The starting design was an antibody Fv modelled against the Tram-like protein of an unclassified Campylobacter, with its heavy-chain loops lying along a target helix and its light chain covering the end of that helix and a neighbouring loop. All structures and binding outcomes described here were computed, not measured.

Target sequence, which may be one domain of the protein: MNTLNKGINMLNFTNMNYIDLKAFTKKKTIFCALNSNAFCMSYEGKNRFLQKDGLALLSLQEELYKTFNLKQKLRYFFIKNALCSKAKTILEEKGFICSYVI

Starting design, numbered sequentially along each chain: VH: QVQLVQSGAEVKKPGSSVKVSCKASGYSYTSYYTHWVRQAPGQGLEWMGVIFPYDGSTDYNQRFKGRVTITADESTSTAYMELSSLRSEDTAVYYCARSTIVSWYFDYWGQGTLVTVSS VL: DIVMTQTPLSLSVTPGQPASISCRSSRSTDDDWYLRAVHWYLQKPGQSPQLLIYKVPYREIGVPDRFSGSGSGTDFTLKISRVEAEDVGVYYCSQDDDTSSTFGQGTKLEIK

A model of the two together, with the target as the first chain:
């Protein structure tokens, strides 16, 4: 949650609605918020974010879009730890903007 | 268009093996799980197992313990299910189906492959 | 191991009338460390199964709104508000966990 809020504040996003992910994943280190323009996710974990984590994140984002009929074109991924280059590549290929947050 | 296209019907003798293929198209193959589900004549659906083509990891229904092997060829987007030591009770239609990584509901199914085991 | 028990095992419905199919899981979706969800499928005669409801109560894209899923814990219900001729076939519930998926026995729906 802290990384998500830091990323949101860094980009000056307002009127964010937070999504409770308990019905969608058991992953405790992933958080999500959106407004009318942007869809934001974050990773709070200590482990390096690997390519297979990126594939799972994309799967989760697609399910949320399907379930809630989401339309946001701007998609952000906030992370404080090292993001594996292959994970960054697959996320960016699918339109995520990956941002490091201290 | 998401499609799963399976190999044709097979007639096999007891004690032999069968290998059914499932070619996927219209989606990023390594981003989804591929499952196998069978249906004996007049019977319900029975989940057999799953493969994640990204890393080749599998999980199997323990009822088939040691008789089923699921593999995938990422370069051809094709999954395979091999069932060994066939018995007449293995006569069934075998389906492949896909699921997302985070949720195992089957949104697309193959057309099915009839495997008949008889002497 | 999860056991999914459907009732009834068959039903015969006059067109335009409602239908209701129950599915009971031997394990609650609310009391496990692992995410567990219930899904519904229709297999029309001679066809592959098709997804109707995923992670009850969510309806798959393109499925008519006369189909609805409800329930929680161990007890789940699929309802068809007005049965049509195209709805004939066998309905299956299923439940997934981290390493497996399990189907109910099926419910055959026929038109009177």
């Amino acid at each position: 949650m802290n990384t998500l809020n830091k990323g949101i504040n860094m980009l000056n996003f307002t009127n964010m609605n937070y999504i409770d992910l308990k019905a969608f994943t058991k992953k405790k280190t992933i958080f999500c918020a959106l407004n009318s323009n942007a869809f934001c996710m974050s990773y709070e974990g200590k482990n390096r974010f690997l390519q297979k984590d990126g594939l799972a994140l994309l799967s989760l984002q697609e399910e949320l879009y399907k379930t809630f009929n989401l339309k946001q074109k701007l998609r952000y991924f906030f992370i404080k730890n090292a993001l594996c280059s292959k994970a960054k590549t697959i996320l960016e290929e699918k339109g995520f903007i990956c941002s490091y947050v201290i | 268009q998401v499609q799963l296209v399976q190999s044709g019907a097979e007639v096999k003798k007891p004690g032999s093996s069968v290998k059914v293929s499932c070619k996927a198209s219209g989606y990023s193959y390594t981003s989804y799980y591929t499952h196998w589900v069978r249906q004996a004549p007049g019977q319900g659906l029975e989940w057999m197992g799953v493969i994640f083509p990204y890393d080749g990891s599998t999980d199997y229904n323990q009822r088939f313990k040691g008789r089923v092997t699921i593999t995938a060829d990422e370069s051809t987007s094709t999954a395979y299910m091999e069932l060994s030591s066939l018995r007449s009770e293995d006569t069934a239609v075998y389906y492949c189906a896909r699921s997302t990584i985070v949720s195992w509901y089957f949104d697309y199914w193959g057309q099915g492959t009839l495997v008949t085991v008889s002497s | 191991d999860i056991v999914m028990t459907q009732t009834p095992l068959s039903l015969s419905v006059t067109p335009g009338q409602p239908a209701s199919i129950s599915c009971r899981s031997s394990r609650s979706t609310d009391d496990d460390w692992y995410l567990r969800a219930v899904h519904w499928y229709l297999q029309k005669p001679g066809q592959s199964p098709q997804l109707l409801i995923y992670k009850v109560p969510y309806r798959e894209i393109g499925v008519p709104d006369r189909f609805s899923g409800s329930g929680s814990g161990t007890d789940f219900t699929l309802k068809i508000s007005r049965v049509e001729a195209e709805d004939v076939g066998v309905y299956y519930c299923s439940q997934d966990d981290d390493t497996s998926s399990t189907f109910g026995q099926g419910t055959k729906l026929e038109i009177k």

At one end of the helix, heavy-chain Y54 lay against target Q51, K52 and L55, and heavy-chain D55 formed a salt bridge with K52. Heavy-chain I101 and V102 covered the middle, around target S59. Further along, target E62 was hydrogen-bonded to heavy-chain Y32, while target E63 was held by heavy-chain S103 and Y105 and light-chain K55. The light chain also met target K66 and T67 and the loop from A23 to K26.

Heavy-chain Y32Q/Y54H/S103V had weaker predicted binding than the starting design. The original side chains had hydrogen-bonded to target E62, Q51 and E63, respectively. Valine has no hydroxyl, and glutamine and histidine have a shorter reach than tyrosine, so those bonds may have suffered. The mutant could not be placed reliably on the target, leaving its own contacts unknown.

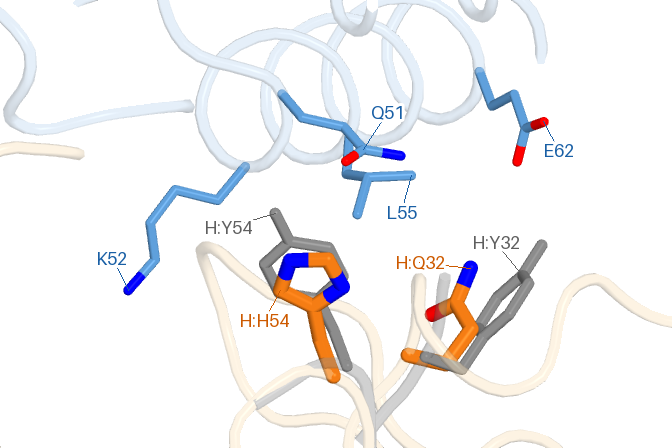
Heavy-chain Y54H and Y32Q are overlaid on the earlier pose near target Q51, K52, L55 and E62, with old side chains gray, new ones orange and target residues blue. Throughout, dashed lines are the polar contacts of just the one model drawn; the text goes by what most predictions agree on, which may be fewer bonds.

Heavy-chain Y105D with light-chain L35Y/D98L was predicted to destabilize the complex greatly. Heavy-chain Y105 had hydrogen-bonded to target E63, which an aspartate would be expected to repel. Light-chain D98L removed the charge that paired with target K26, and L35Y put a bulkier ring where leucine had fitted against the target loop. With no dependable pose, these explanations remained inferences.

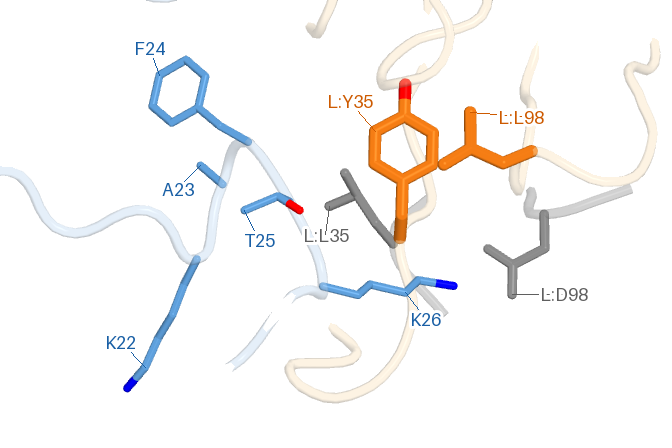
Light-chain L35Y and D98L are overlaid on the earlier pose beside target K22 to K26.

Predicted binding was weaker for heavy-chain Y54I/Y105R combined with light-chain Y34F. Isoleucine could not reproduce the hydrogen bond from heavy-chain Y54 to target Q51, whereas light-chain F34 retained the ring that had rested on target K26. Arginine might in principle pair with target E63, but the mutant's placement was too uncertain to tell.

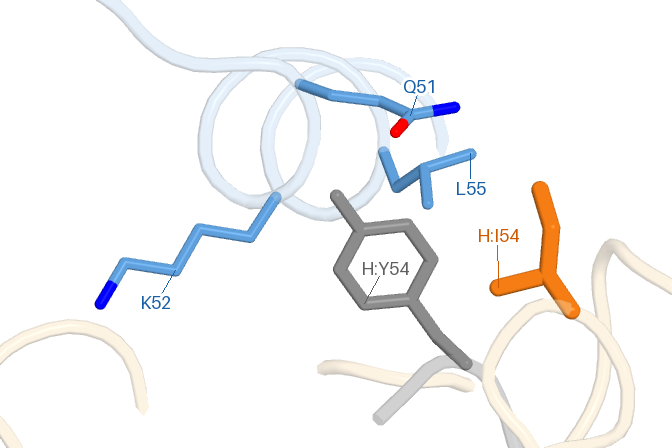
Heavy-chain Y54I is shown with target Q51, K52 and L55.

The light-chain mutant Y34F/L35K/Y54L gave much weaker predicted binding. Light-chain L35 had touched target A23, T25 and K26, so a lysine there risked repulsion from K26. Light-chain Y54L also removed the ring that lay along target K66 and the hydroxyl available to T67. Either change could have mattered, but no trustworthy pose emerged.

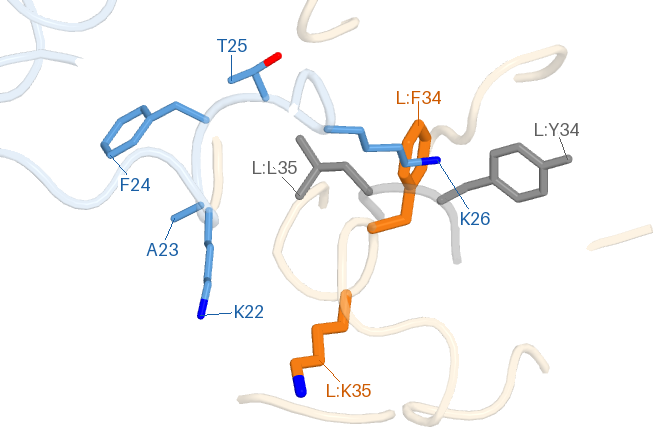
Light-chain L35K and Y34F are superimposed on the earlier pose next to target K22 to K26.

Heavy-chain V102Y/Y105N with light-chain L35S was predicted to destabilize the complex. Heavy-chain V102 had sat against target S59 and L60, where tyrosine may have been too large. The shorter asparagine may have failed to reach target E63, and serine offered the target loop less nonpolar surface than leucine. The new contacts could not be established.

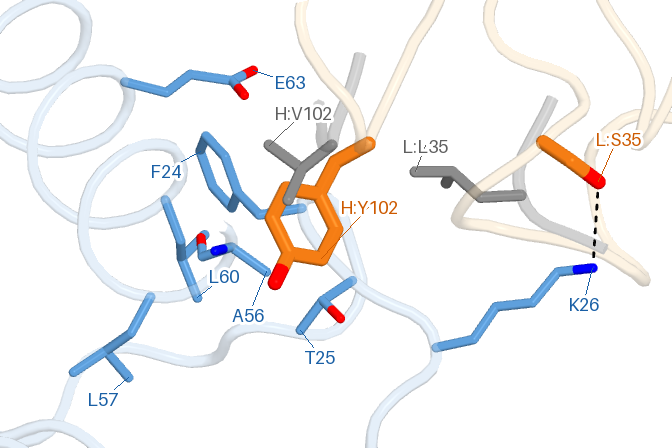
Heavy-chain V102Y and light-chain L35S are shown with target residues including F24, K26, A56 and L60.

On its own, heavy-chain Y105G made predicted binding weaker, and the starting design remained the best design so far. Although the pose was uncertain, this single substitution showed that the tyrosine contributed. Its hydrogen bond to target E63 was a likely reason, and glycine may also have made the binder's loop more flexible.

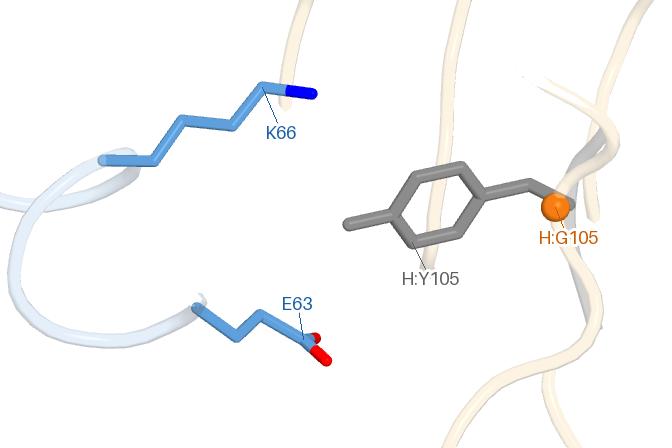
Heavy-chain Y105G is shown beside target E63 and K66.

Heavy-chain S31E made predicted binding much stronger. Serine had only grazed target L55, whereas the longer, negatively charged glutamate formed a salt bridge with target K94. That pairing apparently outweighed the like charge of target E62 nearby. Elsewhere, backbone hydrogen bonds appeared from heavy-chain V102 to target S59 and from light-chain D31 to target K26, while K26 lost its contact with light-chain Y34 and its salt bridge with light-chain D98. The substitution was carried forward.

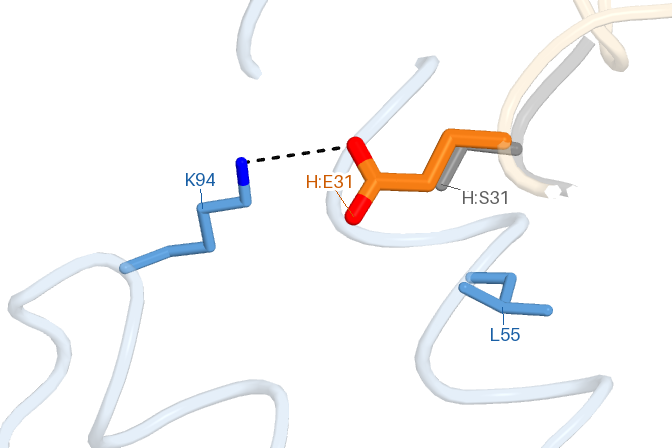
Heavy-chain S31E is shown with target L55 and K94.

Adding heavy-chain S28T and light-chain A37S/S101V was predicted to stabilize the complex further, and all three were kept. None of the original residues had made steady contact with the target, and of the new ones only heavy-chain T28 brushed it, at K94. Light-chain K55 gained packing against target F24 and E63, while light-chain L35 lost its contact with target T25. Direct contacts at the substituted sites did not explain the gain, which may have come from a small adjustment of the binder's loops.

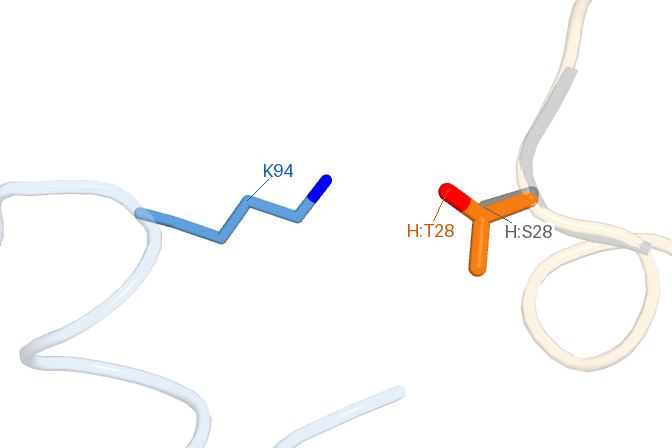
Heavy-chain S28T is shown near target K94.

Compared with the best design so far, heavy-chain Y54M/I101F with light-chain Y58L had much weaker predicted binding. Heavy-chain I101 had fitted against target L55, A56 and S59, where phenylalanine may have been too bulky. The mutant also gave up the heavy-chain tyrosine bonded to target Q51 and the light-chain tyrosine resting on target F24 and T67. It had no reliable pose, and the three effects could not be separated.

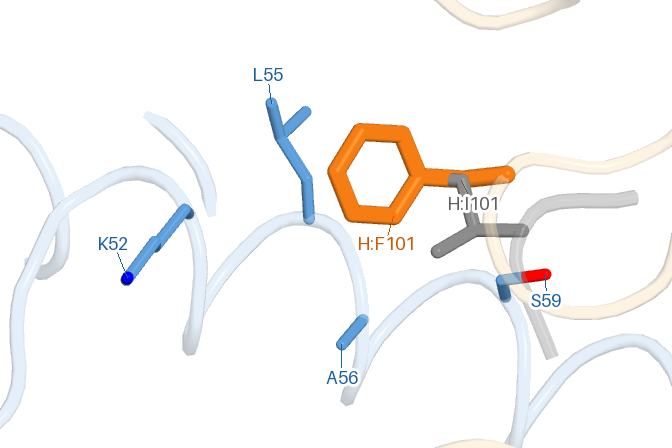
Heavy-chain I101F is shown with target K52, L55, A56 and S59.

Predicted binding became stronger with heavy-chain T34M/T100L and light-chain W33D, making this mutant the best design so far. Heavy-chain T100 had only skimmed target S59 and E63, but leucine lay against E62 and E63, plausibly using the nonpolar stems of those glutamates. Heavy-chain Y32 and Y105 also gained packing against target E62 and E63, respectively, while light-chain I61 lost contact with target K66. Heavy-chain position 34 had no steady target contact before or after, and light-chain position 33 stayed at the fringe of target K26. The leucine offered the most visible explanation, but it was never tested alone.

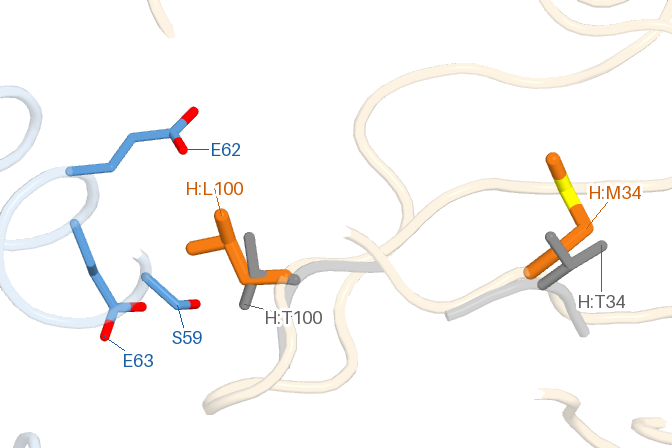
Heavy-chain T100L and T34M are shown with target S59, E62 and E63.

Heavy-chain E31K/Y54N with light-chain L35V was predicted to destabilize that complex. Heavy-chain K31 reached target L55 but replaced the salt bridge to target K94 with a like-charge encounter. Heavy-chain N54 kept only a faint touch on L55, losing the tyrosine's contacts with target Q51 and K52. Light-chain V35 met target T25 and K26 where leucine had covered A23, F24 and K26, and the backbone bond from light-chain D31 to K26 disappeared. Both the charge reversal and the smaller side chains probably contributed.

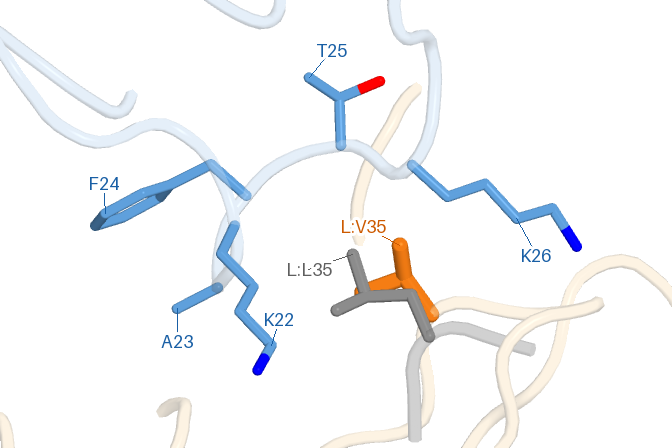
Light-chain L35V is shown beside target K22 to K26.

Weaker predicted binding also followed from heavy-chain R98N/V102F with light-chain Y34S. Heavy-chain V102 had nestled among target A56, S59 and L60, with a backbone hydrogen bond to S59. Phenylalanine kept only the A56 contact, suggesting that the ring could not sit as closely. Heavy-chain N98 and light-chain S34 lost marginal contacts with target E62 and K26, respectively, and light-chain D31 lost its bond to K26. New interactions, including salt bridges from heavy-chain D107 to target K66 and light-chain D98 to target K26, evidently did not compensate.

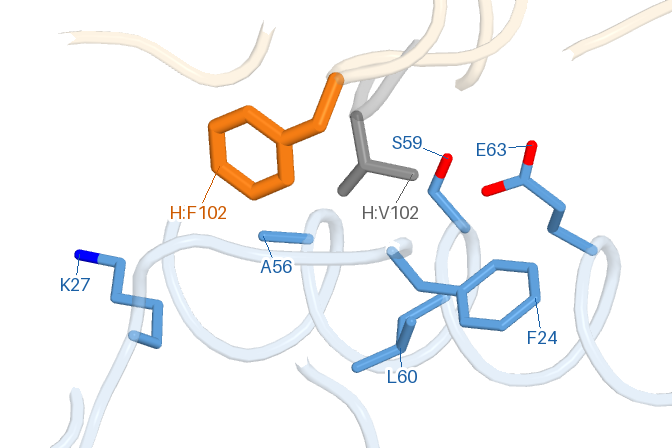
Heavy-chain V102F is shown with target residues including A56, S59, L60 and E63.

The single substitution heavy-chain I101Q was predicted to destabilize the complex. Glutamine kept the contact with target A56 and the backbone bond to S59, and even added a hydrogen bond to the A56 backbone. However, it lost isoleucine's packing against target L55 and S59, suggesting that nonpolar coverage was worth more here than an extra polar bond.

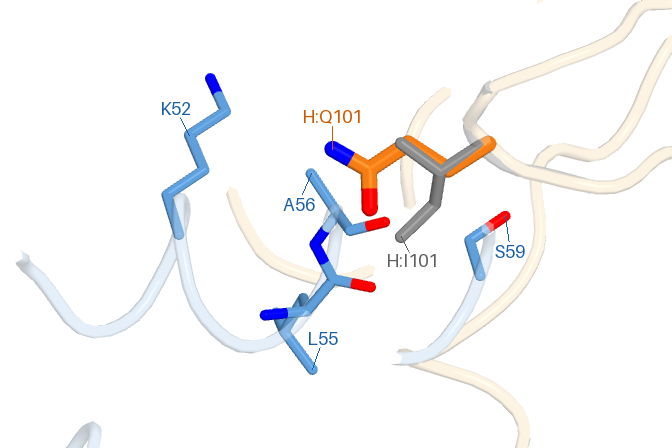
Heavy-chain I101Q is shown with target K52, L55, A56 and S59.

For heavy-chain D55W/V102F/Y105H, predicted binding was much weaker. Tryptophan removed the charge that paired with target K52, phenylalanine again replaced the compact valine beside target S59 and L60, and histidine may not have matched tyrosine's hold on target E63. The modelled placement was too doubtful to show what happened at each site.

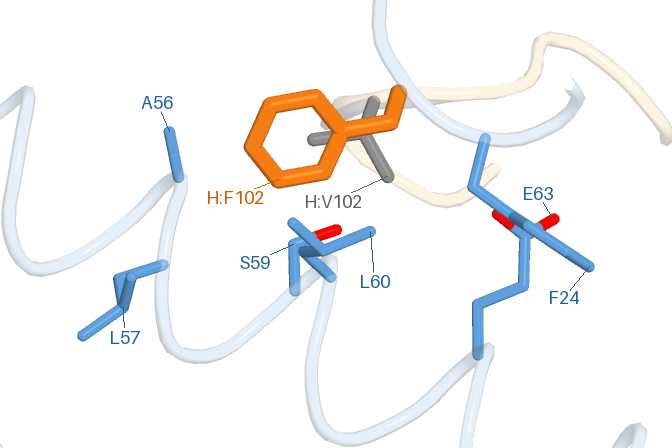
Heavy-chain V102F is overlaid on the earlier pose near target F24, A56, S59 and L60.

Heavy-chain E31V/D55S with light-chain Y58G was predicted to destabilize the complex severely. The two acidic residues had formed salt bridges with target K94 and K52, and the tyrosine had covered target F24 and T67. None of the replacements had the chemistry to do the same, which plausibly explained the loss, although no reliable pose was available to confirm it.

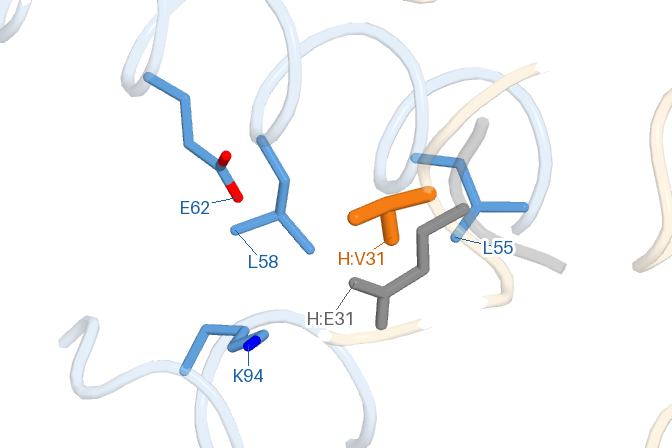
Heavy-chain E31V is shown with target L55, L58, E62 and K94.

The best design overall carried heavy-chain S28T/S31E/T34M/T100L and light-chain W33D/A37S/S101V. Its predicted binding was much stronger than that of the starting design, and its interface was modelled with confidence.

Final design: VH: QVQLVQSGAEVKKPGSSVKVSCKASGYTYTEYYMHWVRQAPGQGLEWMGVIFPYDGSTDYNQRFKGRVTITADESTSTAYMELSSLRSEDTAVYYCARSLIVSWYFDYWGQGTLVTVSS VL: DIVMTQTPLSLSVTPGQPASISCRSSRSTDDDDYLRSVHWYLQKPGQSPQLLIYKVPYREIGVPDRFSGSGSGTDFTLKISRVEAEDVGVYYCSQDDDTSVTFGQGTKLEIK

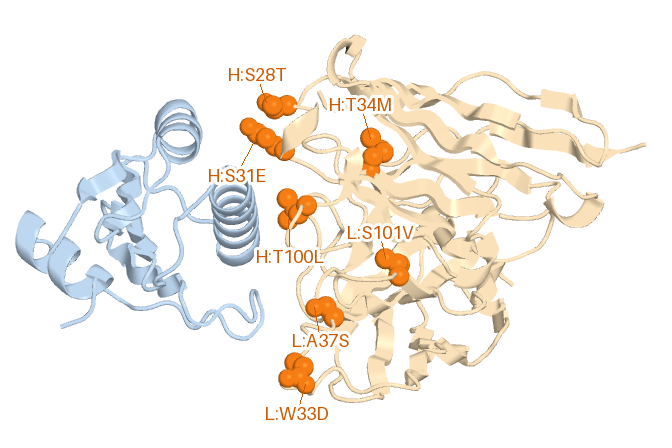
The whole final complex is shown with the target pale blue, the binder pale orange and the side chains that differ from the start as orange spheres.

Overall, the predictions favored a compact nonpolar centre on the target helix, flanked by acidic partners for the target's lysines. The clearest gain came from glutamate at heavy-chain position 31, facing target K94, while heavy-chain D55 and light-chain E60 paired with target K52 and K66. In the centre, heavy-chain I101 and V102 supplied branched aliphatic side chains for target L55, A56, S59 and L60. Heavy-chain L100 extended that packing to target E62 and E63, though its benefit was seen only alongside other substitutions.

Around that centre, the favored design kept hydrogen-bonding tyrosines at heavy-chain positions 32, 54 and 105, with heavy-chain S103 and light-chain K55 also serving target E63. Light-chain L35, Y54 and Y58 covered the target loop and the end of the helix. Single substitutions argued against glutamine at heavy-chain position 101 and against stripping away the side chain of heavy-chain Y105. With less certainty, because the changes came in groups, the predictions also disfavored aromatic rings at heavy-chain positions 101 and 102, loss of the negative charges at heavy-chain positions 31 and 55, and replacement of heavy-chain Y54 or light-chain L35 and Y58.